User: The target is a DUF4878 domain-containing protein from Desulfobulbaceae: MKAARLLLPAVLAGLCLHGAATVQAVALDPGQEQFFSQFRTAISGEDARRLIDLTHPQARECTRDDEQEAYYGLIMQGLVQMLGRQQIIKEISSRKIEVQDMQQSSEAAAQASMKWPIQPEEQLIVRYEKDGAETTATLYIAREQDQWKWIHLCYQ

The starting minibinder is: MTATERIKEFQKLAKEDPEIGEVVQQIGQKFMERGLSLERVAEILTRAAKSPNPPEKAAELLR

The predicted pose of the binder on its target:
Amino acid sequence: MKAARLLLPAVLAGLCLHGAATVQAVALDPGQEQFFSQFRTAISGEDARRLIDLTHPQARECTRDDEQEAYYGLIMQGLVQMLGRQQIIKEISSRKIEVQDMQQSSEAAAQASMKWPIQPEEQLIVRYEKDGAETTATLYIAREQDQWKWIHLCYQ
Amino acid sequence: MTATERIKEFQKLAKEDPEIGEVVQQIGQKFMERGLSLERVAEILTRAAKSPNPPEKAAELLR
């Protein structure tokens, strides 16, 4: 009985399988939940040093040591506007990144003189409310020694 | 003066000048959306601060 129902949804999902290269978003695992909680805490406190600690080392290396205060200070201003205390987070989920997902993104980044400093492993998809409207933000993450870290584009 | 030094000065000014504060916030959001070089950021801050309406000028430069 379940198999027959699955075949019908699988026929519809088979029609949806035209997007088989598209991985569905899922609930965060405990490590991702810990990362996002720490990330949000850094934003709420406007704590740029904590944000730096949550940033993948290869992304941090795109910035000289004497530039980090200005660089992450600017990033913090943007993050506060997107994910600060006043924002109502509606949903957060994760999606595994496939090769096809990054091919187009890397080409677009290069056209803007930007690059991914390391291949992201997953994206966190954050649905939130801003000014009465729902919108989405994406955080790209990869592990460093079994801890999830944030990745941002780097200017070339 | 380096771009970084210039940016730091504007960030200090933003604490006292609401219009510069708004320019910094606009830049931060665009920086997150598509990345900007520190040199471009310094240029936008400098040009916006010289304008009669810094937030409007910054929005124009960030389009």
């Amino acid at each position: 009985m379940k198999a027959a129902r699955l075949l019908l949804p699988a026929v519809l999902a088979g029609l949806c399988l035209h997007g088989a290269a598209t991985v569905q978003a899922v609930a965060l695992d405990p490590g991702q939940e810990q990362f996002f909680s720490q990330f949000r805490t850094a934003i709420s406190g406007e704590d740029a040093r904590r944000l730096i600690d949550l940033t993948h080392p290869q992304a941090r290396e795109c910035t000289r040591d004497d530039e980090q205060e200005a660089y992450y200070g600017l990033i913090m201003q943007g993050l506060v506007q997107m994910l600060g205390r006043q924002q109502i987070i509606k949903e957060i989920s994760s999606r595994k990144i496939e090769v096809q997902d990054m091919q187009q993104s890397s080409e677009a980044a290069a056209q803007a003189s930007m690059k991914w400093p390391i291949q992201p492993e997953e994206q966190l998809i954050v649905r939130y409310e801003k000014d009465g409207a729902e919108t989405t933000a994406t955080l790209y993450i990869a592990r460093e020694q079994d801890q999830w870290k944030w990745i941002h584009l780097c200017y070339q | 003066m380096t771009a970084t030094e210039r940016i730091k000065e504007f960030q200090k000014l933003a604490k006292e000048d609401p219009e510069i504060g708004e320019v910094v916030q606009q830049i931060g959001q665009k920086f997150m959306e598509r990345g900007l070089s520190l040199e471009r950021v310094a240029e936008i801050l400098t040009r916006a601060a010289k304008s009669p309406n810094p937030p409007e000028k910054a929005a124009e430069l960030l389009r």

Expert: All structures and binding outcomes here are computed predictions, not measurements.

User: Do the binder substitutions Ile7 to Met and Arg34 to Phe undermine the starting design?

Expert: Yes, predicted binding falls. Ile7 in helix 1 grazes the target's Ala70 and Leu74, and loop residue Arg34 grazes its Met114. The mutant cannot be placed reliably on the target, so contacts offer no explanation.

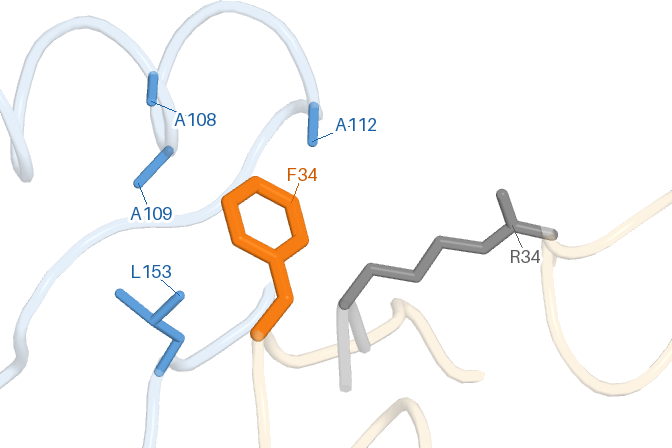
Arg34 to Phe near Ala108, Ala109, Ala112 and Leu153, with the old side chain gray, the new one orange and target residues blue. Each close-up shows one of several predicted models, with close polar atoms joined by dashes; only those that persist from model to model count as bonds in the text.

User: Tell me what Ile27 to Val does to affinity.

Expert: It raises predicted affinity greatly, making this the current lead. Either side chain, in helix 2, only brushes the target's Leu74. Elsewhere, Ile7 now packs against target Ala70 and Gln11 hydrogen-bonds to that alanine's backbone, while Met32 loses target Trp150. The smaller valine may let helix 1 settle closer.

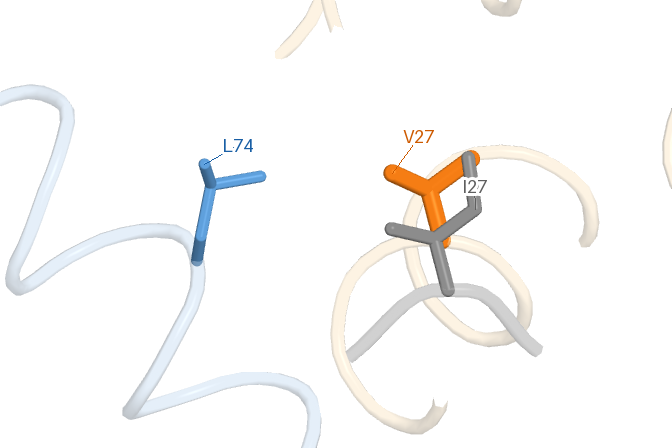
Ile27 to Val beside target Leu74.

User: Is Thr4 to Ala with Lys8 to Leu a neutral change?

Expert: No, it is predicted to help, and both join the current lead. In helix 1, Ala4 rests against the target's Glu67, which threonine only skimmed. Leu8 gives up a salt bridge to target Glu69 but packs against both Glu69 and Ala70. Close nonpolar fit may outweigh the ion pair, though the credit cannot be divided.

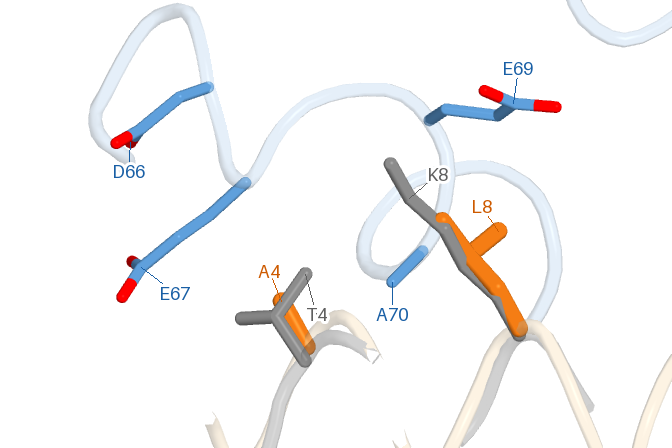
Thr4 to Ala and Lys8 to Leu near target Asp66, Glu67, Glu69 and Ala70.

User: What verdict would you give Ala4 to Val with Leu8 to Lys?

Expert: Unfavorable; modelled binding goes down. Val4 still meets the target's Glu67, Lys8 restores the salt bridge, and Gln25 gains target Gln81. These contacts don't explain the drop, although branched valine generally suits a helix less well than alanine.

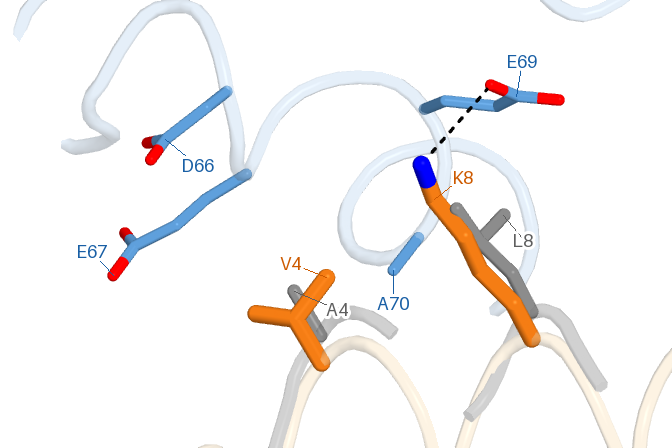
Ala4 to Val and Leu8 to Lys near target Asp66, Glu67, Glu69 and Ala70.

User: Would swapping the current lead for the mutant with Met32 to Val and Val41 to Tyr improve our hit?

Expert: No, a large predicted setback. Met32 in helix 2 reaches the target's Leu6, Ile75, Gly78 and Leu79; valine loses both leucines and picks up Met82. In helix 3, Tyr41 hardly meets target Leu74, which Val41 sits against. Either loss of hydrophobic packing could contribute.

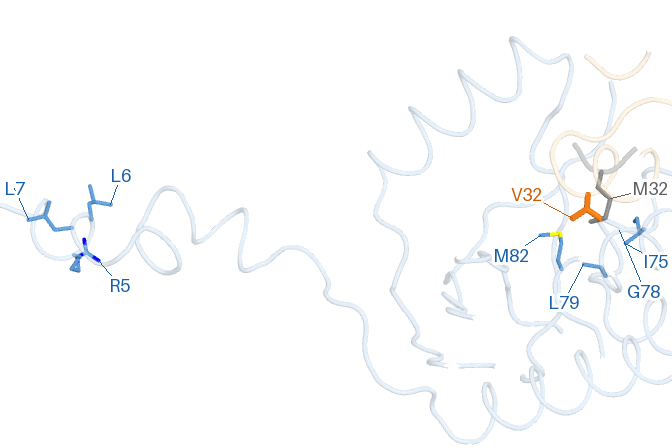
Met32 to Val near target Leu6, Ile75, Gly78, Leu79 and Met82.

User: Is the mutant with Val24 to Ile and Leu36 to Val a stronger binder?

Expert: No, it is expected to bind about as well, so the current lead stays. Position 24 in helix 2 still leans on the target's Gln77, and loop position 36 still just grazes its Tyr155.

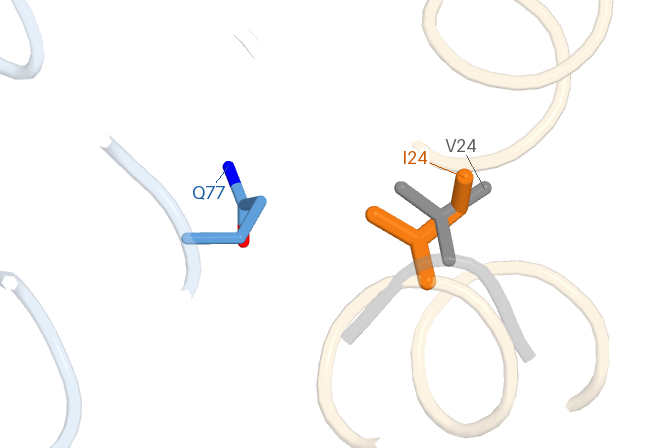
Val24 to Ile beside target Gln77.

User: Do Ile7 to Val and Ser37 to Tyr undermine what the current lead does well?

Expert: Yes, predicted binding weakens. Val7 keeps the target's Ala70 and Leu74, and Tyr37 in the loop packs against target Tyr155, which serine scarcely reaches. The contacts leave the loss unexplained, though valine offers less hydrophobic surface.

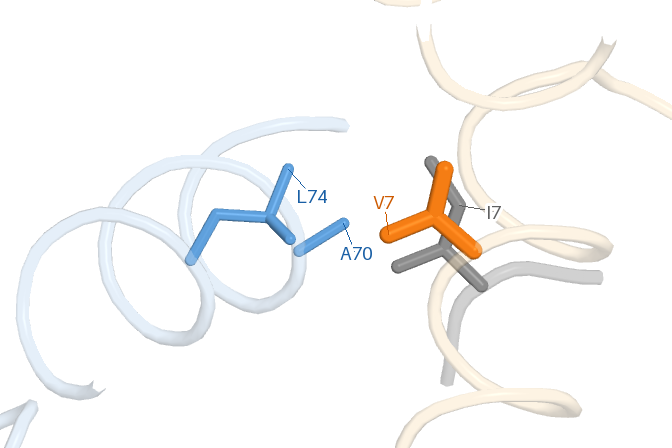
Ile7 to Val beside target Ala70 and Leu74.

User: What do Gly28 to Ala and Leu38 to Ile do to affinity?

Expert: They leave predicted affinity about unchanged. Ala28 in helix 2 firms up a faint contact with the target's Gln77, and position 38 in helix 3 trades target Glu67 for Tyr71. Gln25 gains packing and a backbone hydrogen bond with target Gln81, but Glu39 approaches the like-charged target Glu67, perhaps cancelling the gains.

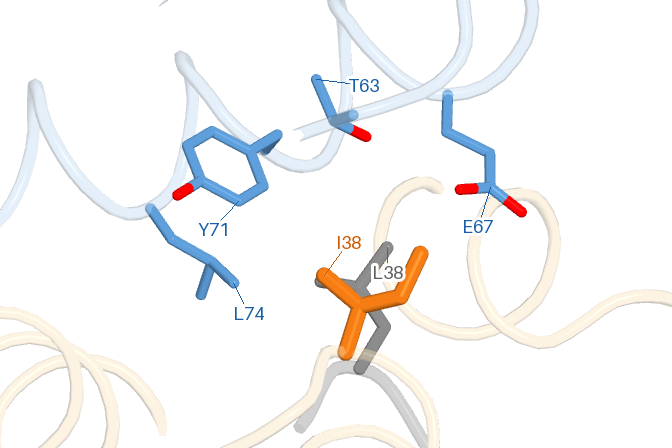
Leu38 to Ile near target Thr63, Glu67, Tyr71 and Leu74.

User: Is Gln11 to Leu with Ser37 to Thr neutral for binding?

Expert: No, it is modelled as beneficial, and both enter the current lead. Leu11 in helix 1 exchanges the hydrogen bond to target Ala70 for packing on Gly73 and Gln77. Glycine leaves an open patch on the target helix that leucine plausibly covers well. Thr37 also settles against target Tyr155, so either could be responsible.

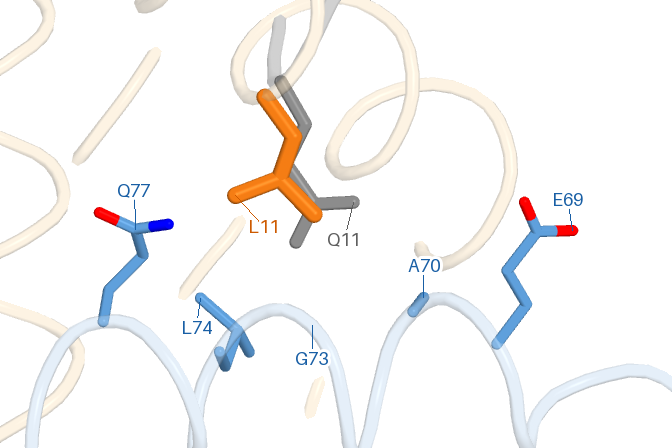
Gln11 to Leu near target Glu69, Ala70, Gly73, Leu74 and Gln77.

User: What is your verdict on Val24 to Trp with Gln29 to Thr?

Expert: Unfavorable; predicted binding drops. Trp24 spreads over the target's Gly73, Leu74 and Gln77, while position 29 in helix 2 stays marginal. However, Leu11 loses target Gly73, Met32 loses target Gly78, and Gly35 loses its backbone hydrogen bond to target Ala112. The bulky ring may crowd out better contacts.

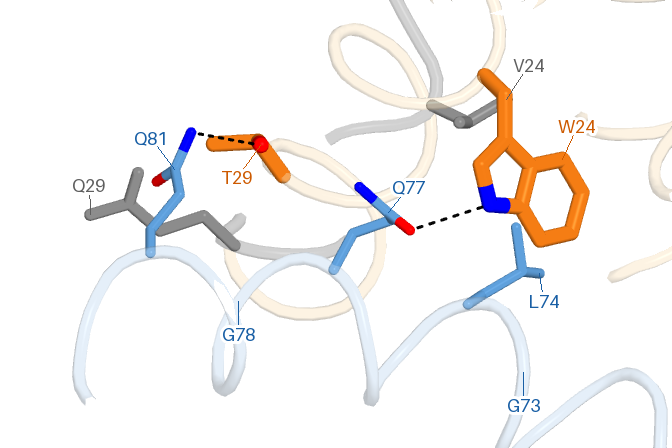
Val24 to Trp and Gln29 to Thr near target Gly73, Leu74, Gln77, Gly78 and Gln81.

User: Would Met32 to Val alone improve on the current lead?

Expert: No, it is a predicted setback. Valine keeps the target's Ile75 but loses Gly78 and Leu79, and Gly35's hydrogen bond disappears too. This isolates position 32, where methionine's long, flexible chain apparently reaches hydrophobic surface that valine cannot.

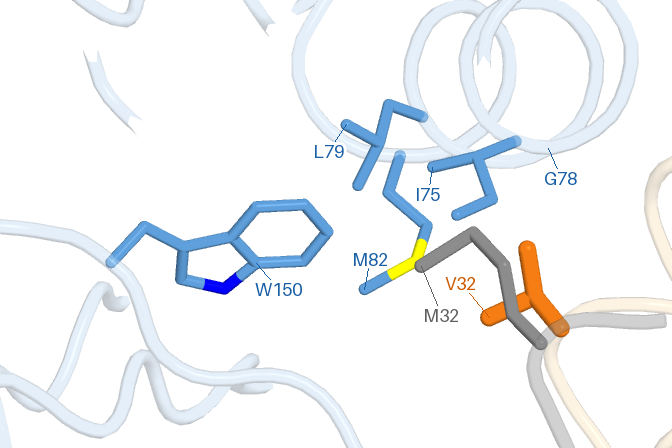
Met32 to Val near target Ile75, Gly78, Leu79, Met82 and Trp150.

User: Does Glu33 to Gln give a stronger binder?

Expert: No, modelled binding is about the same. Both residues, in helix 2, only skim the target's Ala112 and Met114, so this charge seems to matter little.

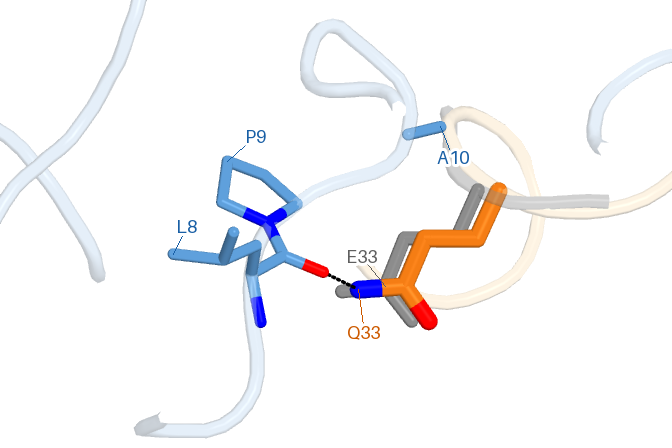
Glu33 to Gln, shown with target Leu8, Pro9 and Ala10.

User: Does Met32 to Val with Gly35 to Leu undermine the current lead?

Expert: Yes, severely in the prediction. Val32 again misses the target's Leu79. Leu35 loses the backbone bond to target Ala112, instead packing on Met114 and Leu153, and both it and Leu36 make backbone hydrogen bonds to target Tyr155. The loss exceeds that from Val32 alone, suggesting the loop needs glycine's flexibility.

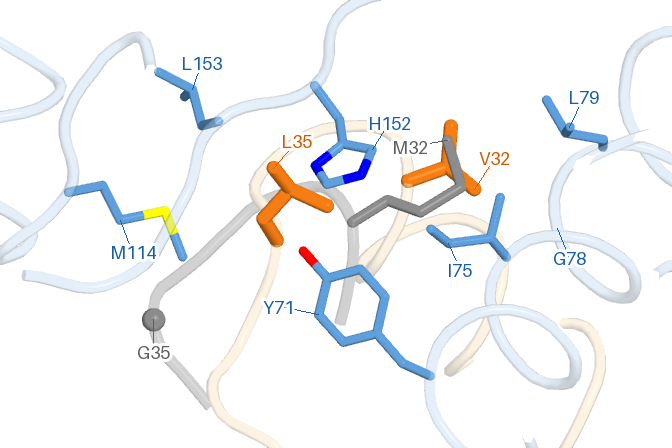
Met32 to Val and Gly35 to Leu near target Ile75, Gly78, Leu79, Met114 and Leu153.

User: Tell me what Leu8 to Asp and Phe31 to Tyr do to affinity.

Expert: They lower predicted affinity sharply. Asp8 puts a negative charge beside the target's Glu69. Tyr31 in helix 2 keeps target Tyr71, Leu74 and Ile75, but brings a hydroxyl to a largely nonpolar patch. Repulsion is a likely cause, though the two aren't separated.

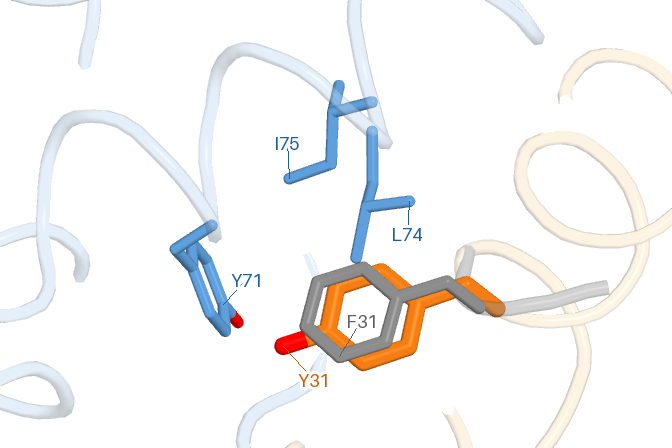
Phe31 to Tyr beside target Tyr71, Leu74 and Ile75.

User: Is Leu8 to Lys with Leu11 to Gln neutral?

Expert: No, it is predicted to be detrimental. The salt bridge to target Glu69 and the hydrogen bond to Ala70 return, but position 11 no longer packs on target Gln77. Together, these polar contacts seem a poor trade for the leucines.

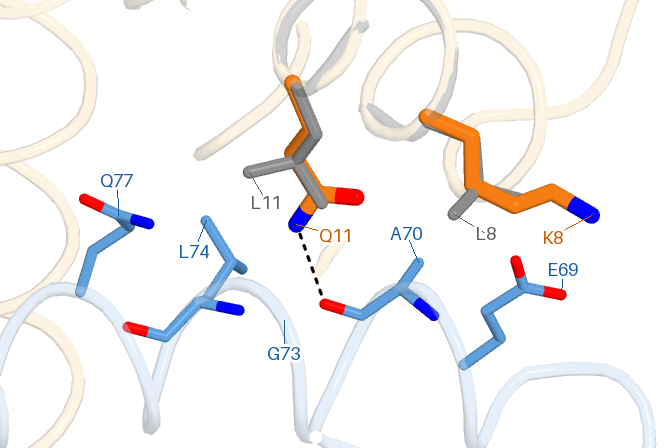
Leu8 to Lys and Leu11 to Gln near target Glu69, Ala70, Gly73, Leu74 and Gln77.

User: How would you judge Gln26 to Ser with Leu36 to Gln?

Expert: Neutral; expected binding is flat. Before and after, position 26 in helix 2 only brushes the target's Gln81, and position 36 its Tyr155. Both appear peripheral.

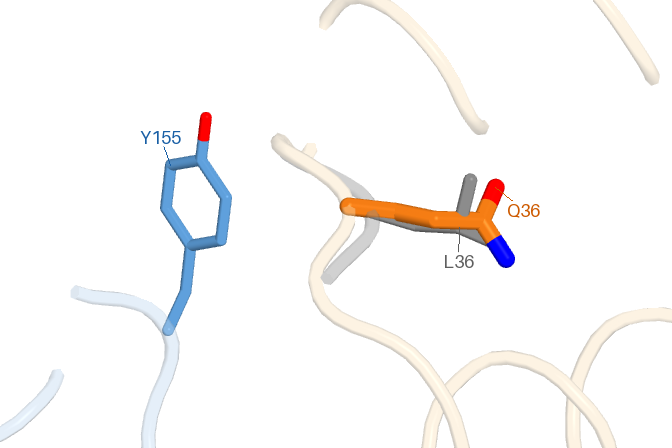
Leu36 to Gln beside target Tyr155.

User: Would switching to the Phe31 to Leu mutant improve our hit?

Expert: No, the prediction is a lateral move. Leucine meets the same target residues, Tyr71, Leu74 and Ile75, so an aromatic ring seems unnecessary. Nearby contacts reshuffle: Leu11 and Val27 gain target Leu74 as Val41 loses it, and Gln25 gains target Gln77.

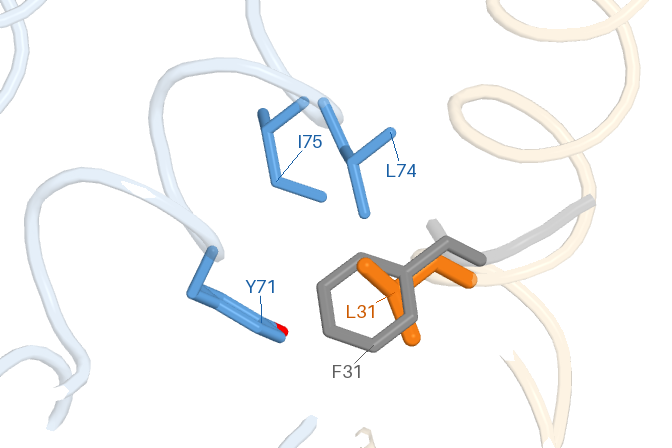
Phe31 to Leu beside target Tyr71, Leu74 and Ile75.

User: Is the Leu8 to Ile mutant a stronger binder?

Expert: No, it is expected to bind similarly. Isoleucine, equally large and nonpolar, covers the target's Glu69 and Ala70 as leucine does.

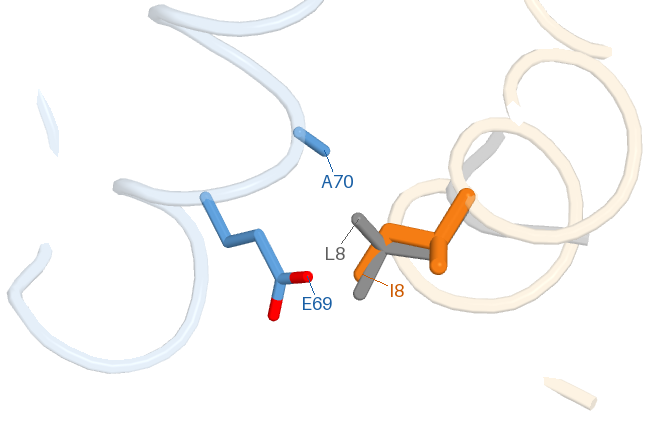
Leu8 to Ile beside target Glu69 and Ala70.

User: Do Leu8 to Lys and Gln25 to His undermine the current lead?

Expert: No, predicted binding keeps pace. Lys8 again pairs with the target's Glu69. In helix 2, Gln25 packs on target Gln81, whereas His25 packs against and hydrogen-bonds to both Gln77 and Gln81, and Gln29 gains Gln81 too. Either lysine costs little or histidine compensates.

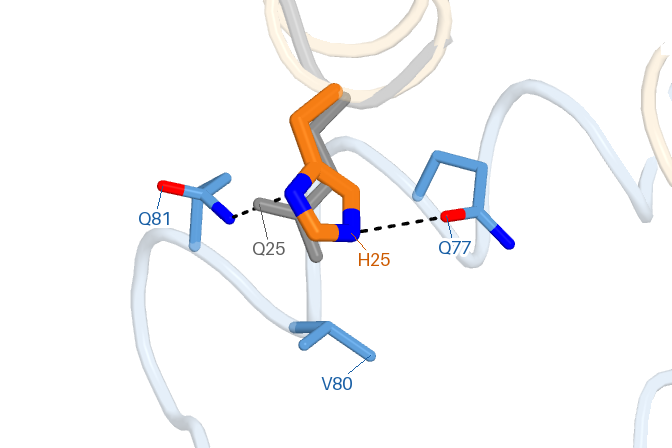
Gln25 to His near target Gln77, Val80 and Gln81.

User: Which design comes out best, and what does this target want?

Expert: The best carries Thr4 to Ala, Lys8 to Leu, Gln11 to Leu, Ile27 to Val and Ser37 to Thr. It is predicted to bind far better than the start, with a confidently modelled interface: MTAAERILEFLKLAKEDPEIGEVVQQVGQKFMERGLTLERVAEILTRAAKSPNPPEKAAELLR

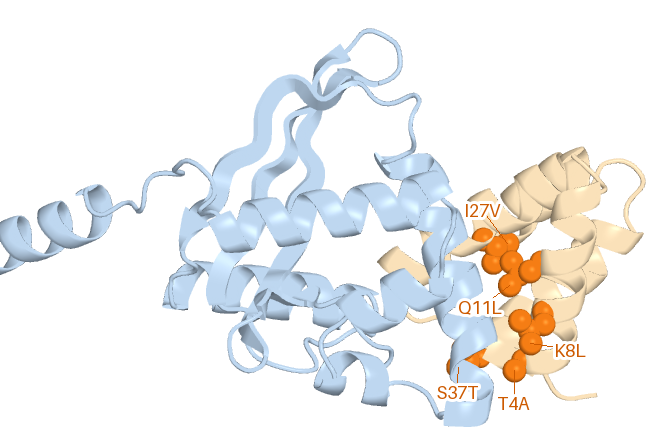
The final complex, with the target pale blue, the binder pale orange and side chains that differ from the start as orange spheres.

The predictions favor nonpolar packing along the target helix from Glu67 to Gln81. Binder helix 1 does best with small Ala4, hydrophobic Ile7, leucine or isoleucine at 8, and Leu11. Helix 2 favors valine at 27, phenylalanine or leucine at 31 against target Tyr71, Leu74 and Ile75, and long Met32 reaching target Leu79. Modest side chains at 24 and polar ones at 25 meet target Gln77 and Gln81. In the loop, Gly35 bonds to target Ala112 and Thr37 rests on target Tyr155, while Leu38 and Val41 add packing from helix 3. Positions 26, 33 and 36 tolerate the changes tried.

The clearest thing to avoid is shortening Met32 to valine. Paired substitutions also caution against an acid at 8, bulk at 24 or 41, and replacing Gly35. Extra contacts alone do not guarantee better predicted binding.